The starting design was a 124-residue nanobody directed at a DUF2945 domain-containing protein from Nocardia. Every structure and effect described here comes from computation, with no binding measurements behind it.

Target sequence: MFDKLAVGDSVAWWADSHGRGVEAHDPKAVLRSGRVVSVHHHPTEPNRVVACLVECRAPAAGVYIATIRPDQGHQPTVLTRADDH

Starting nanobody: QVQLQESGGGLVQAGGSLRLSCAASGRTSSIYVIGWFRQAPGKEREFVATVFWSSGAVVYADFVKGRFTLSRDNAKNMVYLQMNSLKPEDTAVYYCGAVTEELTEIRREDYKYWGQGTQVTVSS

Residues are numbered sequentially along each chain, not by an antibody scheme. The nanobody's CDR3 lay along a target strand, with T104 and I106 making backbone hydrogen bonds to the target's S33 and L31. Its E105 formed a salt bridge with the target's R32, and its R107 rested on V30. From CDR2 and the framework, F47, F52, A57 and V59 covered a hydrophobic patch made of the target's W14, L31 and L79. Framework residue D62 sat near a like charge, the target's E23.

## Mutant 1: T104S

With T104S in CDR3, the nanobody was predicted to bind more tightly. Threonine had hydrogen-bonded to the target's Y64 and packed against C56 and R57. Serine gave up the Y64 bond but kept the packing and the backbone pairing with S33. It added backbone pairing with R57, while its hydroxyl reached the backbones of both S33 and R57. Losing a methyl group probably let it settle closer to these strands. This mutant became the current lead.

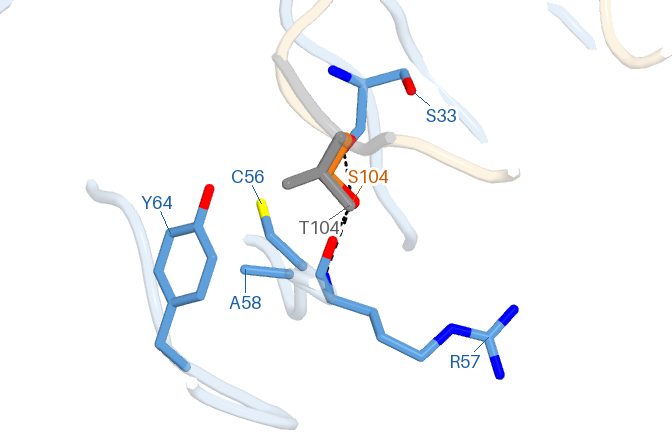
T104S beside the target's S33, C56, R57 and Y64, with the old side chain in gray, the new one in orange and target residues in blue. The close-ups each come from a single predicted structure, whose polar contacts are dashed; only those that persist from model to model count as bonds in the text.

## Mutant 2: S104I

S104I was predicted to bind much more weakly than the current lead. Isoleucine touched more of the target, adding A58 and Y64, but of serine's hydrogen bonds only the backbone pairing with S33 survived. The binder's E105 and R108 also lost bonds to the target's Y64 and D26. Extra hydrophobic contact seems a poor trade for a small, well-placed hydroxyl.

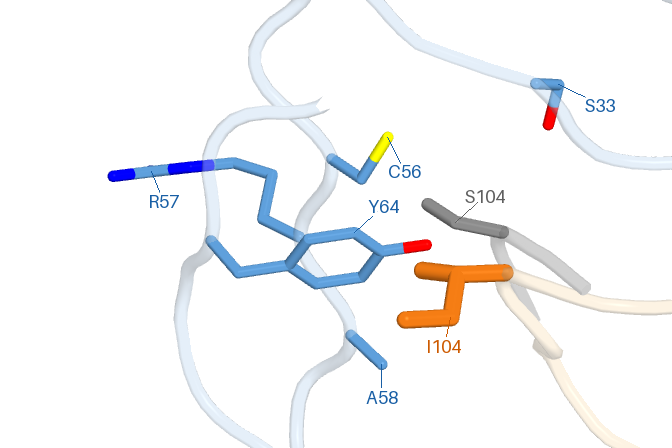
S104I with the target's S33, C56, R57, A58 and Y64.

## Mutant 3: R108H

The CDR3 change R108H weakened predicted binding. Arginine had hydrogen-bonded to the backbone of the target's H25 and D26, whereas histidine only grazed the surrounding loop. The shorter side chain probably could not reach the same carbonyls.

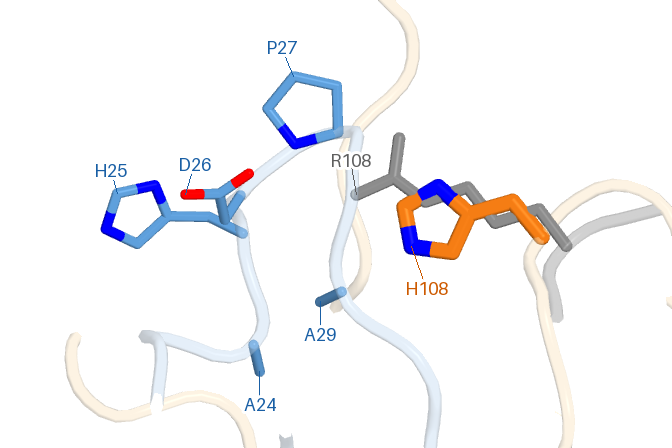
R108H near the target's A24, H25, D26, P27 and A29.

## Mutant 4: S104Y

For S104Y, predicted binding was far weaker. No reliable pose emerged, so the new contacts are unknown. Tyrosine has a hydroxyl too, but on a large ring that is unlikely to fit where serine nestled between the target's S33 and R57.

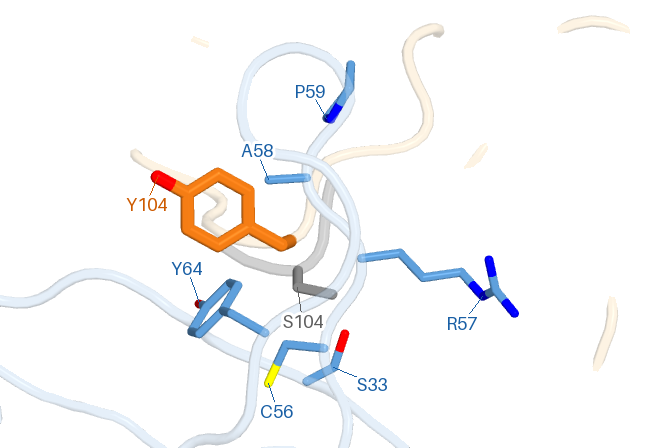
S104Y with the target's S33, C56, R57, P59 and Y64.

## Mutant 5: I106L

I106L left predicted binding about the same, and was not kept. Both residues paired with the backbone of the target's L31 and packed against it, as might be expected when an interaction relies largely on the main chain. Elsewhere, the binder's V59 gained contact with L31, F47 lost A24, and R108 lost its bonds to H25 and D26.

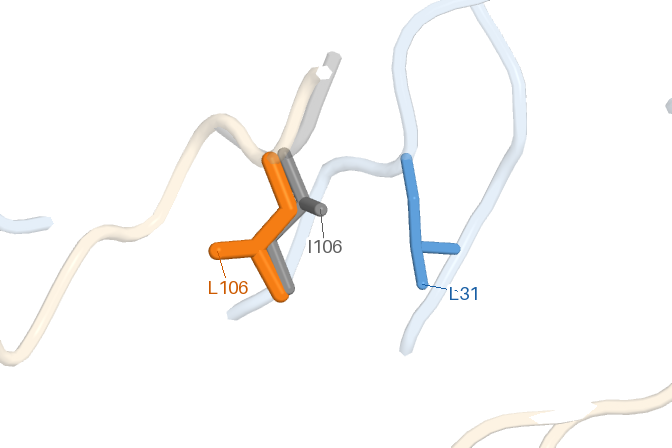
I106L next to the target's L31.

## Mutant 6: F52Y

In CDR2, F52Y was predicted to bind more tightly. Tyrosine lay against the target's L31 and L79 just as phenylalanine had, and its hydroxyl made no evident new bond, so the contacts do not explain the gain. This mutant, carrying S104 and Y52, became the current lead.

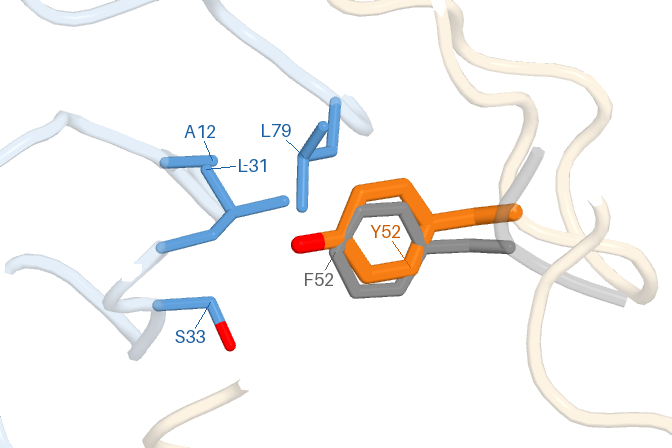
F52Y with the target's A12, L31, S33 and L79.

## Mutant 7: V58T

V58T made little difference to predicted binding and was set aside. Either side chain at this CDR2 position only brushed the target's T77, which may be why a polar replacement of similar shape was tolerated. The binder's V59 lost contact with T77, and R108 its bond to D26, at no clear cost.

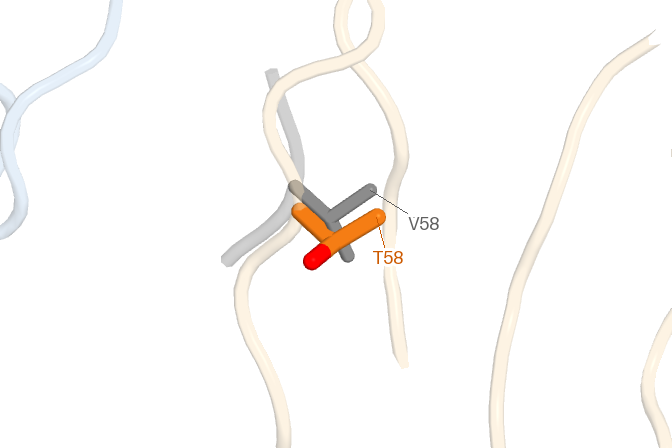
V58T, with no target residue close enough to be drawn.

## Mutant 8: R107I

The R107I mutant was predicted to bind more weakly. Isoleucine still packed against the target's V30, although the neighboring R108 lost its bond to D26. That bond had also vanished harmlessly in other mutants, so the cause is unclear. A branched, hydrophobic residue may simply suit this part of CDR3 less well than a flexible, charged one.

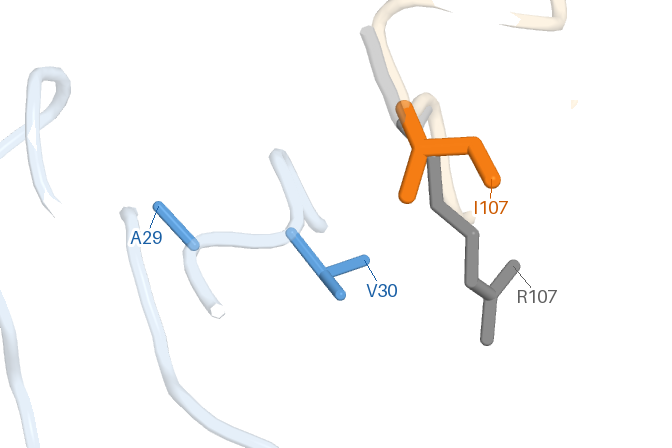
R107I beside the target's A29 and V30.

## Mutant 9: S104K

S104K brought a large drop in predicted binding. Serine's hydrogen bonds to the target's S33 and R57 gave way to a complex too uncertain to interpret. Lysine is probably too long for this spot, and its charge is unlikely to help beside an arginine.

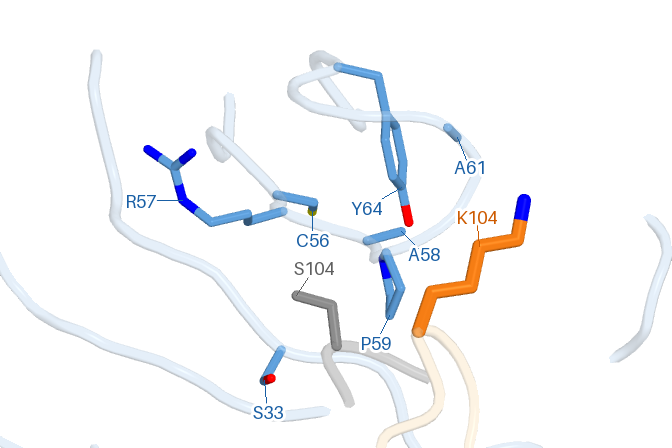
S104K with the target's S33, C56, R57, A61 and Y64.

## Mutant 10: Y52T

With Y52T, the nanobody was predicted to bind much more weakly and had no dependable pose. The tyrosine ring had spanned the target's L31 and L79. Threonine retains a hydroxyl but offers far less surface, which suggests that the ring shared by phenylalanine and tyrosine is the main requirement here.

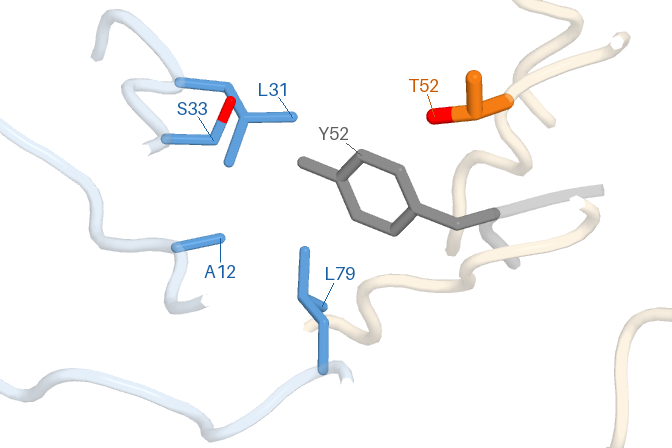
Y52T with the target's A12, L31, S33 and L79.

## Mutant 11: Y32H

Y32H, in CDR1, was predicted to bind more weakly. Tyrosine had made only glancing contact with the target's S33, and histidine made no consistent contact at all. The binder's V59 also slipped off T77. So little direct contact hardly explains the loss, and tyrosine may instead support the neighboring binding loops.

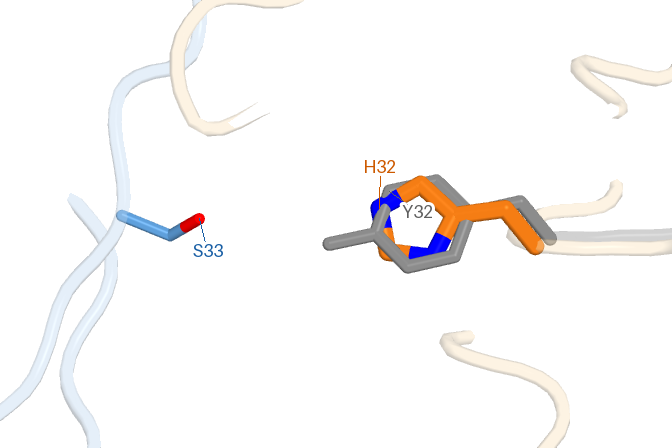
Y32H near the target's S33.

## Mutant 12: E105L

Predicted binding became far weaker with E105L. Leucine preserved the packing against the target's V30 and R32, but could form neither the salt bridge with R32 nor the hydrogen bond with Y64. The value of this CDR3 glutamate therefore appears to lie in its carboxylate.

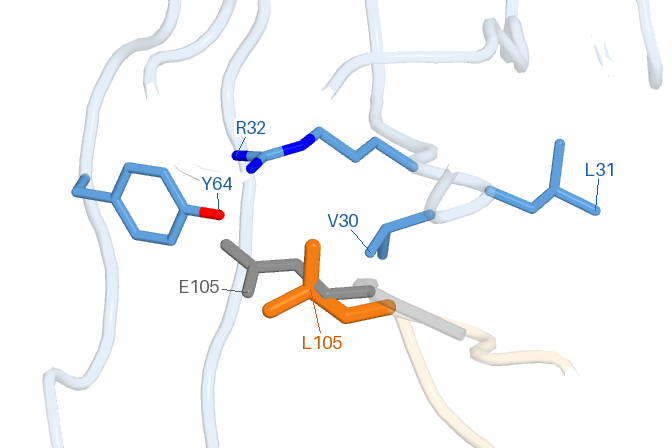
E105L with the target's V30, L31, R32 and Y64.

## Mutant 13: Y32E

Y32E was predicted to bind much more weakly. Glutamate lost tyrosine's light touch on the target's S33, and the binder's I106 stopped packing against L31. That shift in CDR3 fits an indirect role for position 32, where histidine may have done less harm because it kept a ring.

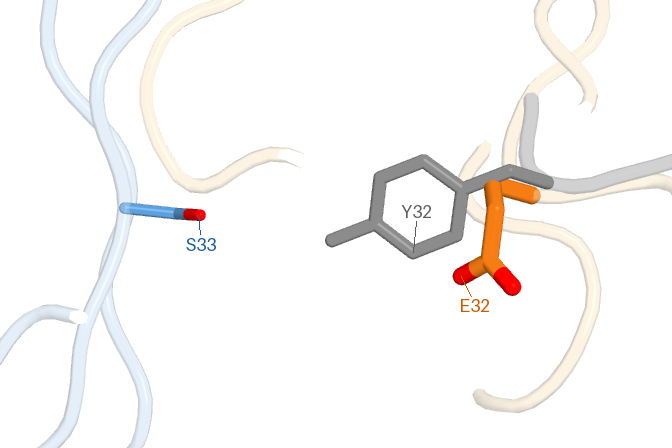
Y32E near the target's S33.

## Mutant 14: S104Y

S104Y, this time alongside Y52, was again predicted to bind far more weakly. Here a pose was available, with tyrosine packed against the target's C56 and R57 and still paired with the backbone of S33. Serine's side-chain bonds to S33 and R57 were gone, as was the binder's R108 bond to D26. As with isoleucine, bulk apparently could not replace the close polar fit.

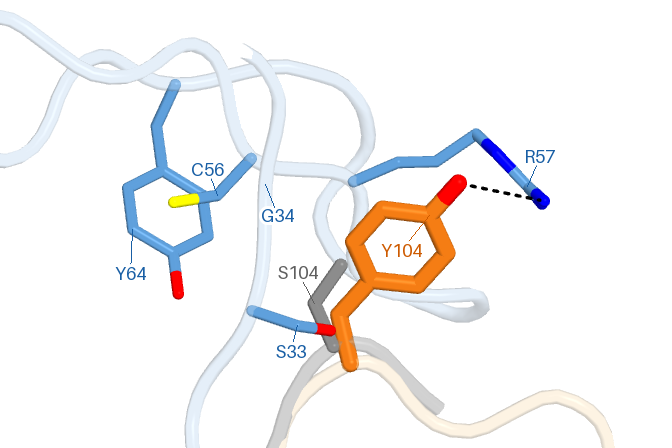
S104Y with the target's S33, G34, C56, R57 and Y64.

## Mutant 15: A57P

The CDR2 change A57P greatly weakened predicted binding. Proline touched the target's L79 as alanine had, but the binder's Y52 lost contact with L31. Proline restricts the backbone and removes an amide hydrogen, so it may have distorted the loop.

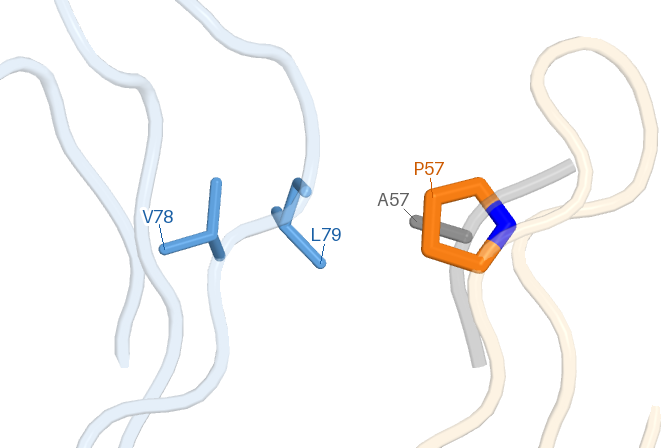
A57P beside the target's V78 and L79.

## Mutant 16: S104R

For S104R, the prediction was much weaker binding, with no trustworthy placement on the target. The result echoed lysine. A long, positive side chain probably crowds the space where serine bonded to the target's S33 and R57.

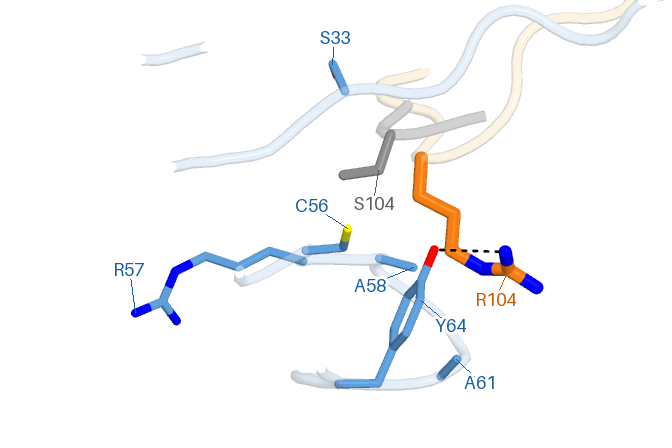
S104R with the target's S33, C56, R57, A61 and Y64.

## Mutant 17: V59A

V59A was predicted to bind far more weakly. In the current lead, this CDR2 valine packed against the target's W14 and T77, while the alanine mutant yielded no convincing pose. Removing two methyl groups likely left a gap over the hydrophobic patch.

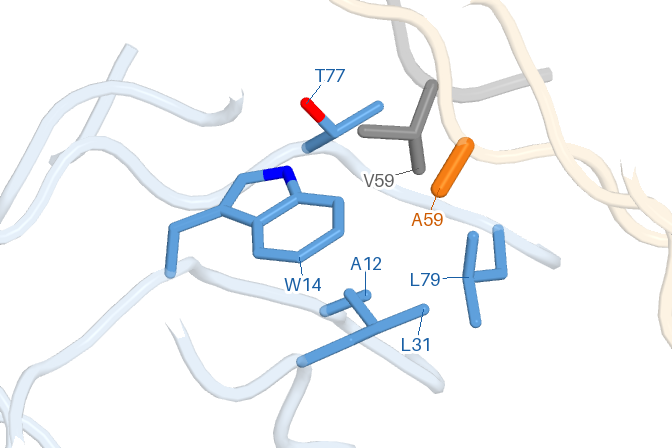
V59A with the target's A12, W14, L31, T77 and L79.

## Mutant 18: L103H

With L103H in CDR3, the nanobody was predicted to bind much more tightly. Leucine had packed against the target's P59, whereas histidine covered both A58 and P59, and the binder's E101 joined it on P59. A flat ring may fit this proline-containing loop better than a branched chain. The gain came even though the binder's Y52, V59 and R108 lost contacts with L31, T77 and D26, respectively. The change was kept.

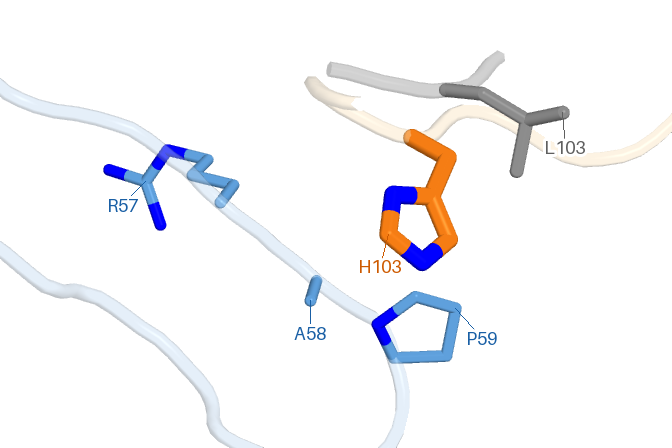
L103H with the target's R57, A58 and P59.

## What this target wants

The best design combined T104S, F52Y and L103H. It had a confidently modelled interface and was predicted to bind much more tightly than the starting nanobody.

Final nanobody: QVQLQESGGGLVQAGGSLRLSCAASGRTSSIYVIGWFRQAPGKEREFVATVYWSSGAVVYADFVKGRFTLSRDNAKNMVYLQMNSLKPEDTAVYYCGAVTEEHSEIRREDYKYWGQGTQVTVSS

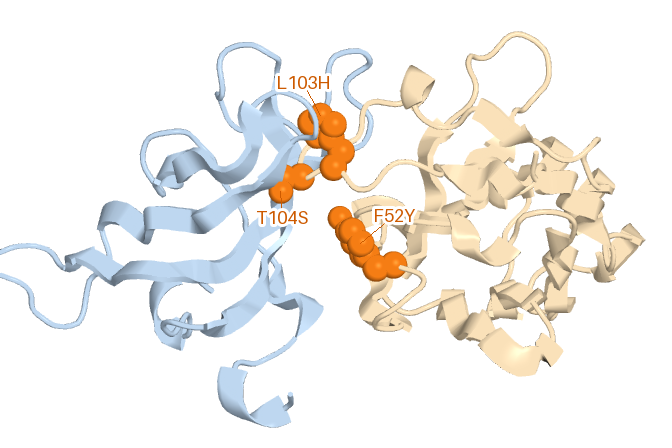
The final complex, with the target in pale blue, the binder in pale orange and the side chains that differ from the start as orange spheres.

The predictions favor a CDR3 that pairs its backbone with the target's L31 and S33. Binder position 104 does best with serine, small enough to hydrogen-bond to the backbones of S33 and R57. Beside it, the models favor histidine at 103 against the target's A58 and P59, and glutamate at 105 facing R32 and Y64. Position 106 accepts isoleucine or leucine, while arginine is preferred to the replacements tried at 107 and 108.

Over the target's W14, L31 and L79, the predictions favor an aromatic ring at binder position 52, preferably tyrosine, with alanine at 57 and valine at 59. They also favor keeping the binder's Y32, despite its slight contact. They argue against bulky or positive residues at 104, losing the carboxylate at 105, proline at 57, and smaller side chains at 52 or 59.